# Side chains at the interface of a nanobody and a winged helix regulator

The surface this nanobody covered, on a bacterial winged helix-turn-helix transcriptional regulator, was mostly helical. A patch of leucine, valine and alanine lay beside a helical face carrying glutamates and arginines.

Target sequence: MRSTVLMVDEDRLSETFSALANATRRAILVRLAQGAANVNDLAAPFDLTLPAISKHIKVLERAGLVIRGQRAPVPACALDARRLEEVSTWAEQYRPVWEGRFDRMSDYVQQLQARSNEERKP

Starting nanobody (VHH): QVQLVESGGGLVQAGGSLRLSCAASGSISSALFMGWYRQAPGKQREVVATSYLNGETSYADSVKGRFTISRDNDKNTVDLQMNNLKPEDTADYYCRAFWLGSGGRLELYWGQGTQVTVSS

Predicted complex (target, then binder):
């Protein structure tokens, strides 16, 4: 049974967030944003063994953030940004809350500074 | 750091066409996705069309067959060709772009918007 588009599939969203909750995996995505690369090409810049980088790639692939070429001469990993767009869309529903909260915090800081100046008088 | 500037909005009769353009201060060739969103008065902002790094595109059902998103690397713009416009397409149209920054930071930017009004 599949969730509706209005409620964003929780399994898919949770898996994407889980995959992004790792600095190495985010750095791998940055590299893949510059172009596709095979696992060997990815291992060296990160100072990781091939098994270590392959484990990260599997997590990213399961989350839908990376796709792999089916045909060679060399299978390449490429970034698929569709899941990142889903994350950004999910986060956008909270943009009015964030903006409102930030504005109130700015006003509060200004109010505290005004109170500090007035306390010097009394 | 990245600025997105929309242009091409205006008033048009139903059935007409408009081309929106979003100029970016950063290279669009490295944006993971760029897209157009719209918001009619009193409604939620909705995605209209998205262009992904791999060249694929995605469209809202309500605009499929009528709207076309494209990247113009020479002008460093992301354009939205809107054909067969309907009054329901009246909205503020916003450009959105997504880059990965250093350290994997998620960098999401919006333009200020351009108004499209479709009269009957």
């Amino acid at each position: 049974m599949r969730s509706t588009v209005l409620m964003v599939d929780e399994d898919r969203l949770s898996e994407t967030f889980s995959a992004l909750a790792n600095a190495t995996r985010r750095a791998i995505l940055v590299r893949l944003a510059q172009g596709a690369a095979n696992v060997n090409d990815l291992a060296a810049p990160f100072d990781l063994t091939l098994p270590a980088i392959s484990k990260h790639i599997k997590v990213l692939e399961r989350a839908g953030l990376v796709i792999r070429g089916q045909r060679a001469p060399v299978p390449a990993c490429a970034l698929d940004a569709r899941r990142l767009e889903e994350v950004s869309t999910w986060a956008e529903q909270y943009r009015p809350v964030w903006e409102g909260r930030f504005d109130r915090m700015s006003d509060y800081v200004q109010q505290l500074q005004a109170r500090s100046n007035e306390e010097r008088k009394p | 750091q990245v600025q997105l500037v929309e242009s091409g909005g205006g008033l048009v009769q139903a059935g007409g066409s408009l081309r929106l353009s979003c100029a970016a201060s950063g290279s669009i060739s490295s944006a993971l996705f760029m897209g157009w969103y719209r918001q009619a008065p009193g409604k939620q902002r909705e995605v209209v069309a998205t262009s992904y790094l791999n060249g694929e595109t995605s469209y809202a059902d309500s605009v499929k067959g009528r709207f076309t998103i494209s990247r113009d690397n020479d002008k460093n713009t992301v354009d939205l060709q809107m054909n067969n416009l309907k009054p329901e397409d009246t909205a503020d149209y916003y450009c959105r772009a997504f880059w990965l920054g250093s350290g994997g930071r998620l960098e999401l930017y919006w333009g200020q918007g351009t108004q499209v009004t479709v009269s009957s």

All structures and binding effects described here were computed, and none was measured in a laboratory. Numbering runs sequentially along each chain, without an antibody numbering scheme. Each mutant was built from and compared with the current lead, initially the starting nanobody.

## The helix from A81 to E92

The first mutant combined Y52->I and R96->Y. Binder Y52, in CDR2, had packed against target A81, R82 and E85 and hydrogen-bonded to E85, while R96, in CDR3, had formed a salt bridge with target E92. Predicted affinity decreased relative to the current lead. No reliable binding mode emerged. Isoleucine cannot make that hydrogen bond and tyrosine lacks arginine's charge, so either loss could have mattered.

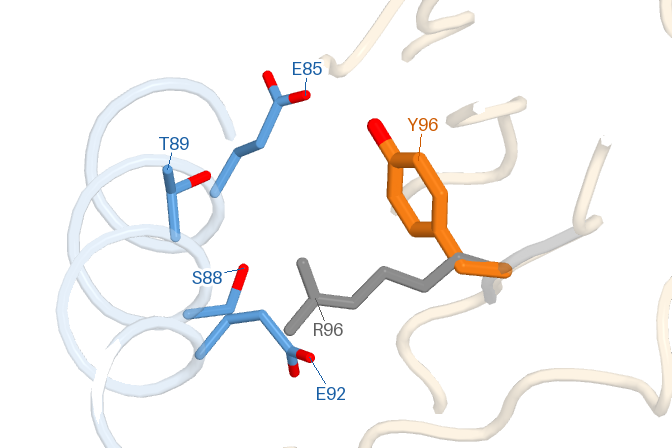
R96->Y overlaid on the earlier pose near target E85, S88, T89 and E92, with the old side chain gray, the new one orange and target residues blue. Each close-up shows one of several predicted models, with close polar atoms joined by dashes; a bond that most other predictions lack is treated as absent in the text.

Y52->S changed only the tyrosine lying against target A81, R82 and E85. With it, computed binding came out weaker than for the current lead, and the nanobody's placement was uncertain. Serine keeps a hydroxyl, but probably could neither reach as far nor replace the ring's packing.

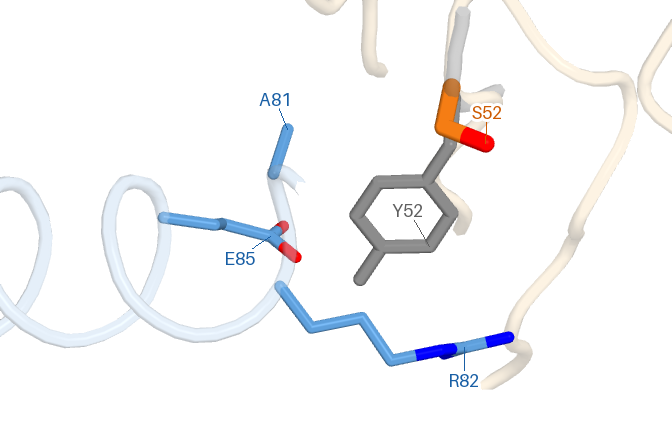
Y52->S overlaid on the earlier pose beside target A81, R82 and E85.

## Around L84 and V30

F98->Y and G104->W came together in CDR3, where F98 had rested on target L84 and G104 had only grazed target R26 and V30. The model suggested that the pair left affinity lower than before, and it gave no dependable pose. A hydroxyl near leucine could have been unwelcome, as could a bulky ring replacing a flexible glycine.

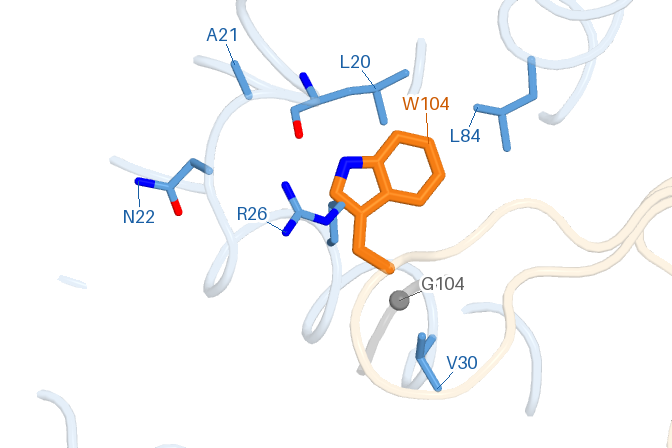
G104->W overlaid on the earlier pose near target L20, R26, V30 and L84.

F33->L replaced a CDR1 ring that had packed on target L84 and E85. Here is what it did in the prediction: it lowered affinity. The binding mode was unresolved. Leucine is also hydrophobic, so the size or flat shape of phenylalanine may have mattered.

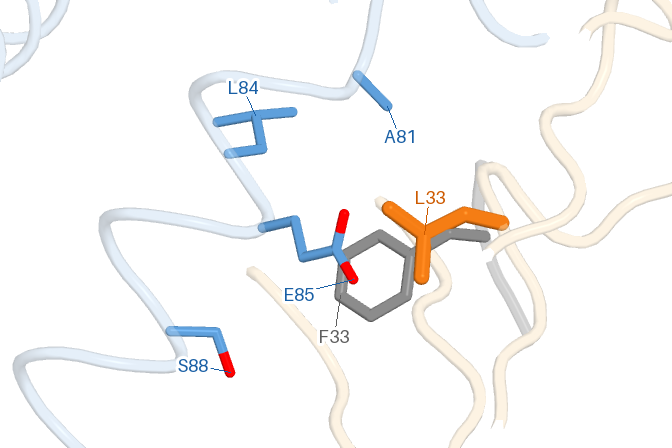
F33->L beside target A81, L84, E85 and S88.

F33->Q with G104->Q altered the same ring over target L84 and E85, along with the glycine at the fringe of R26 and V30. Taken as a pair, they appeared to disfavor predicted binding, and no trustworthy complex formed in the model. This fitted a preference for the ring at binder position 33, although G104->Q might have contributed.

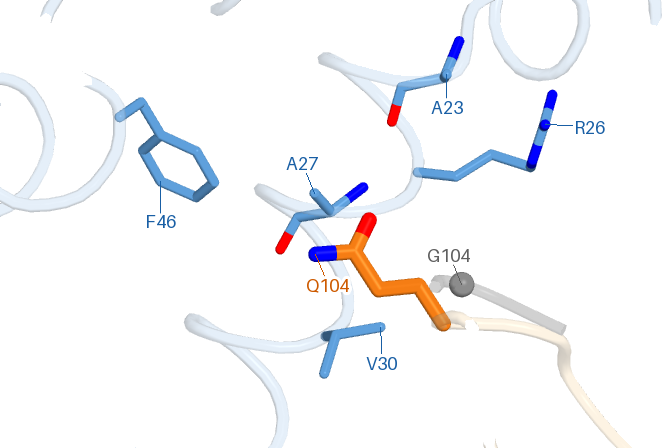
G104->Q overlaid on the earlier pose near target A23, R26, A27 and V30.

F98->W enlarged the binder ring that sat on target L84. Modelled affinity decreased relative to the current lead. Without a credible pose the contacts could not explain why, but tryptophan may have been too large for the space.

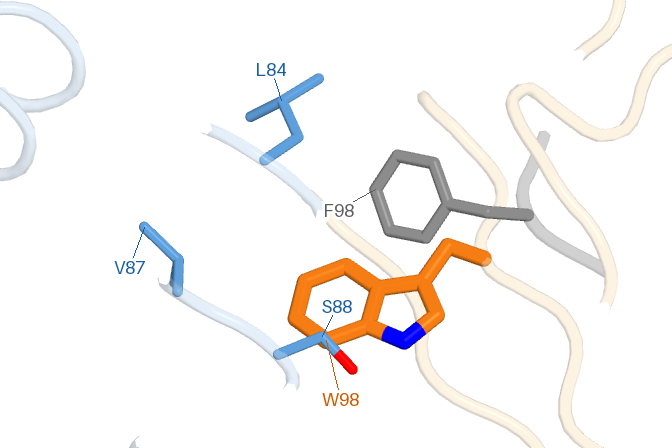
F98->W near target L84, V87 and S88.

F98->L put a smaller, branched side chain in place of that ring on target L84. With it, predicted binding came out stronger, and this mutant became the current lead. L98 still packed on L84, and binder framework residue Y37 gained a hydrogen bond to target E85. Leucine may have fitted more comfortably than the aromatics, letting nearby groups settle against the helix.

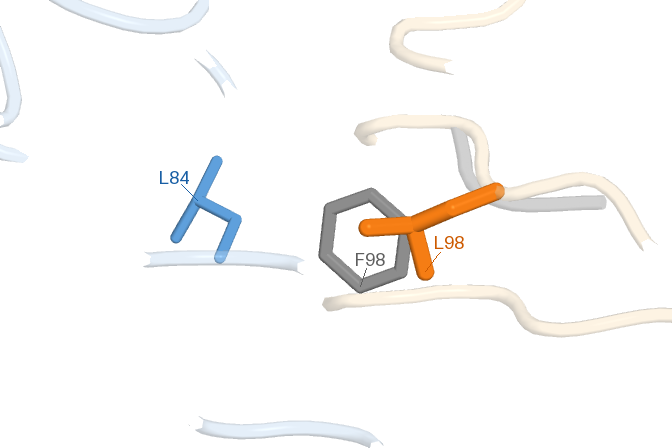
F98->L beside target L84.

## CDR2 over A81, R82 and E85

Y52->D swapped the tyrosine covering target A81, R82 and E85 for a short acid. The model suggested that this left affinity far lower than before, with no clear docking arrangement. Besides losing the ring, the mutant probably brought negative charge too near target E85 and D80.

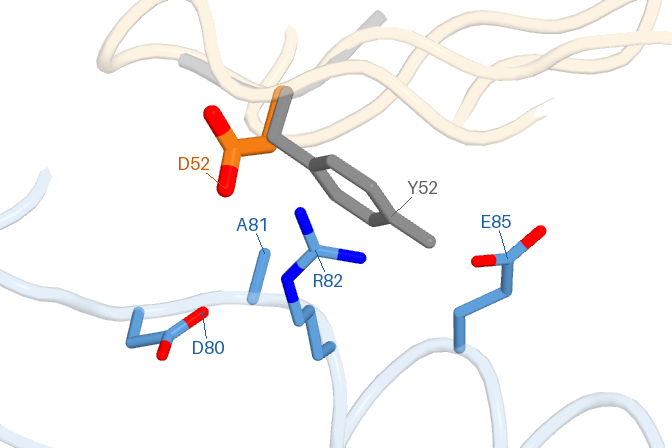
Y52->D overlaid on the earlier pose near target D80, A81, R82 and E85.

Y52->L and L98->F replaced that tyrosine, with its hydrogen bond to target E85, and the leucine on target L84. Together they sharply lowered computed affinity and left the pose in doubt. L98->F undid the earlier gain, so the drop could not be assigned wholly to L52, though leucine offered E85 no polar partner.

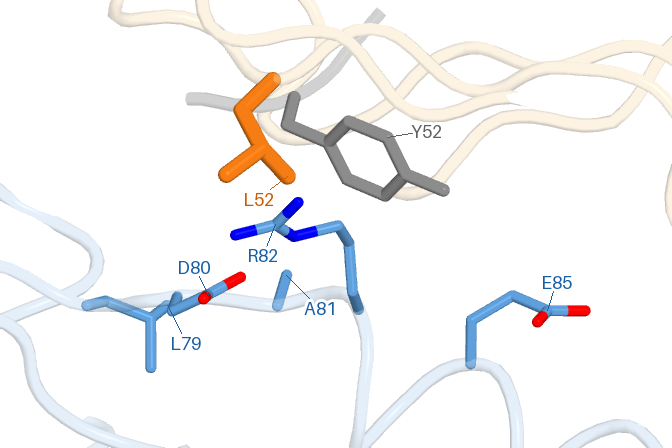
Y52->L near target L79, D80, A81, R82 and E85.

## The hydrophobic patch from L20 to A33

L100->I was paired with E107->S in CDR3. L100 had packed against target L29 and V30, whereas E107 had made no lasting contact. Taken together, they appeared to favor binding in the model, and both were carried into the current lead. I100 kept the same partners, S107 stayed off the target, and the bond from binder Y37 to target E85 disappeared. These contacts did not explain the gain.

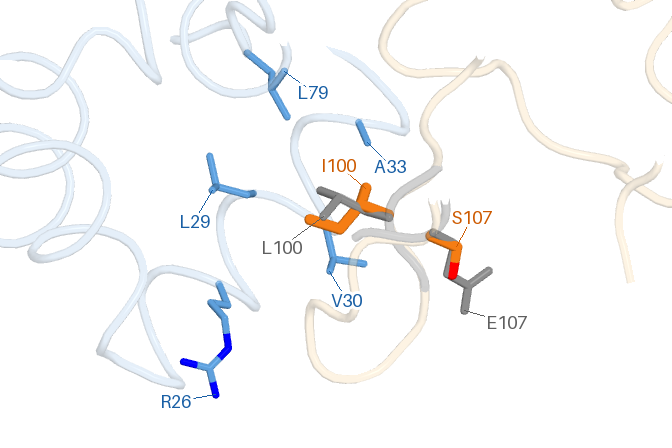
The L100->I and E107->S mutant near target R26, L29, V30, A33 and L79.

L53->I and L106->F changed a CDR2 leucine on target A33 and a CDR3 leucine on target L84. Predicted affinity increased, making this the current lead. I53 stayed on A33, F106 reached target L20 as well as L84, and binder Y37 regained its hydrogen bond to target E85. A ring spanning both leucines plausibly buried more nonpolar surface, but neither substitution was tested alone.

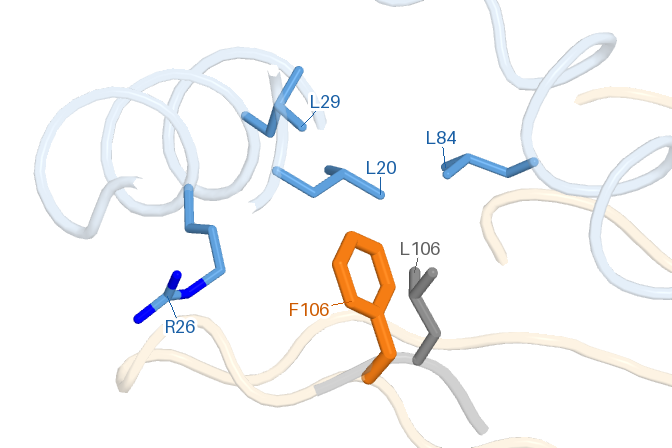
L106->F among target L20, R26, L29 and L84.

## CDR2 and CDR3 across both surfaces

Y52->G and G104->A removed the side chain lying on target A81, R82 and E85 and added a methyl where glycine had skimmed R26 and V30. With these, computed binding came out much weaker than for the current lead, and the model could not settle on a pose. Losing tyrosine's packing and hydrogen bond seemed the likelier cause, though alanine might also have constrained CDR3.

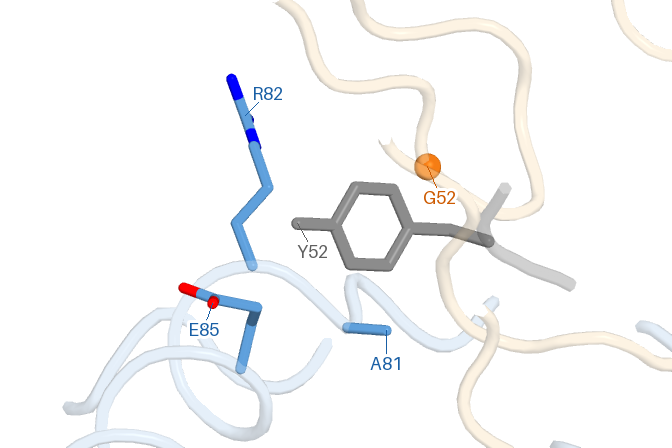
Y52->G beside target A81, R82 and E85.

Y52->H and I100->L altered the tyrosine bonded to target E85 and the isoleucine on target L29 and V30. The model suggested that they left affinity far below the current lead's, again without a convincing pose. Histidine is aromatic and can donate a hydrogen bond, but it may have been too short. Leucine had served at position 100 in earlier leads, which cast more suspicion on H52 without isolating it.

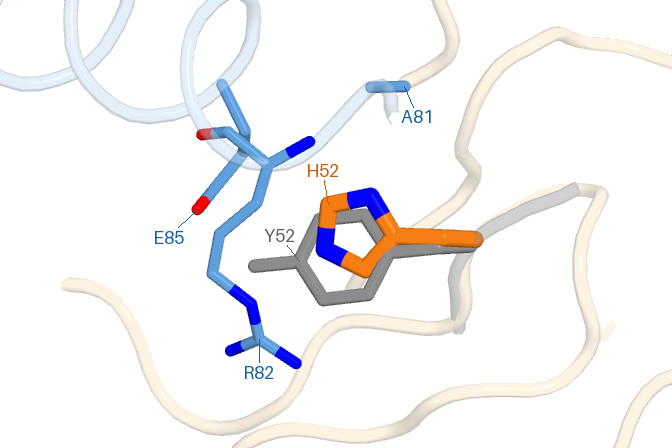
Y52->H overlaid on the earlier pose beside target A81, R82 and E85.

I53->M came with G101->E. Binder I53 had packed on target A33, and G101 had just brushed target V30. In the prediction, the pair lowered affinity greatly. M53 hardly reached A33, E101 found no stable partner, and binder F106 lost its contact with target L20. The hydrophobic patch appeared to have loosened, whether from methionine's different shape or from an acid replacing glycine beside nonpolar surface.

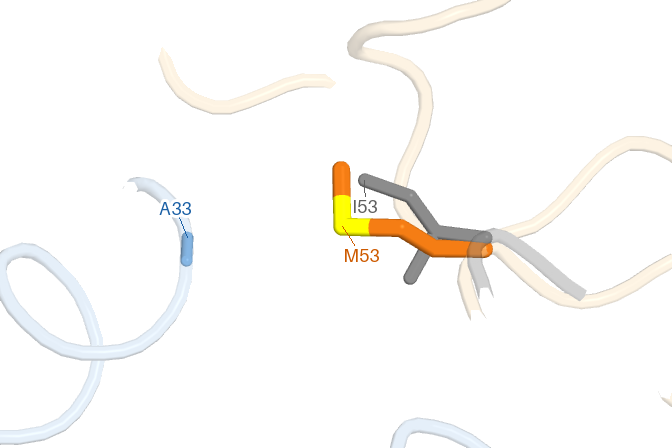
I53->M beside target A33, with the earlier binder overlaid on the new pose.

## The edge at D80 and R82

E56->S was combined with R105->G. Binder E56 had formed a salt bridge with target R82 but also sat near the like-charged D80, and R105 had no persistent contact. Taken as a pair, they appeared to favor predicted binding, and both joined the current lead. S56 hydrogen-bonded to R82, while G105 remained off the target. Serine may have kept a useful polar contact while relieving repulsion from D80, although glycine could also have helped CDR3 adopt its shape.

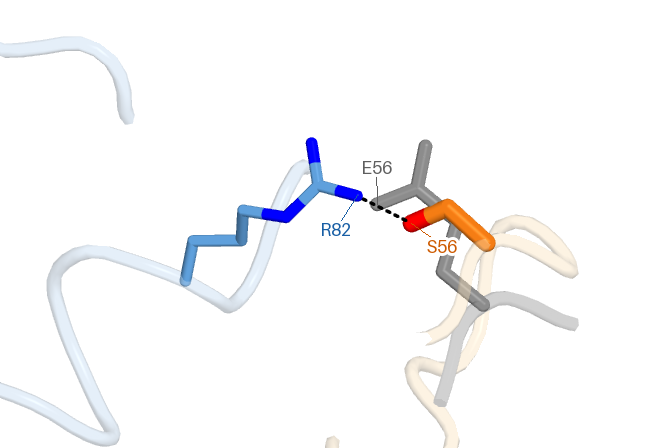
E56->S beside target R82.

## What this target wants from a binder

The best design overall carried L53->I, E56->S, F98->L, L100->I, R105->G, L106->F and E107->S. It had a confidently modelled interface and was predicted to bind far better than the starting nanobody.

Final sequence: QVQLVESGGGLVQAGGSLRLSCAASGSISSALFMGWYRQAPGKQREVVATSYINGSTSYADSVKGRFTISRDNDKNTVDLQMNNLKPEDTADYYCRALWIGSGGGFSLYWGQGTQVTVSS

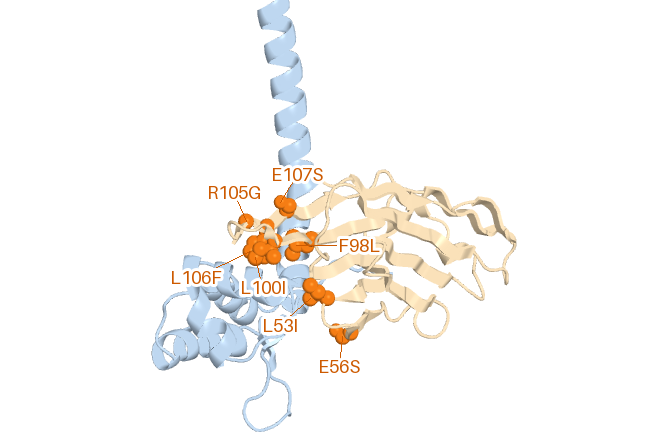
The final complex, with the target pale blue, the binder pale orange and side chains that differ from the start as orange spheres.

The predictions favored close-fitting nonpolar side chains on the hydrophobic patch: binder L98 on target L84, F106 across L20 and L84, I100 on L29 and V30, and I53 on A33 and L79. Of these choices, only L98 was tested alone, and it fared better than phenylalanine or tryptophan.

Along the charged helix, they favored keeping the binder's aromatic F33 and Y52. Every mutant that replaced Y52 fared worse, suggesting a need for both its ring and its hydroxyl. In the final model, binder Y37, T50 and Y52 hydrogen-bonded to target E85, and binder R96 paired with E92 while bonding to S88 and T89. A small, neutral, polar residue at binder position 56 appeared to suit target R82 and neighboring D80.

The predictions argued against shrinking F33 or Y52, placing a larger ring at binder position 98, and bringing acids near target D80 and E85. Replacing binder G101 or G104 also merits caution, though those substitutions only ever appeared alongside others.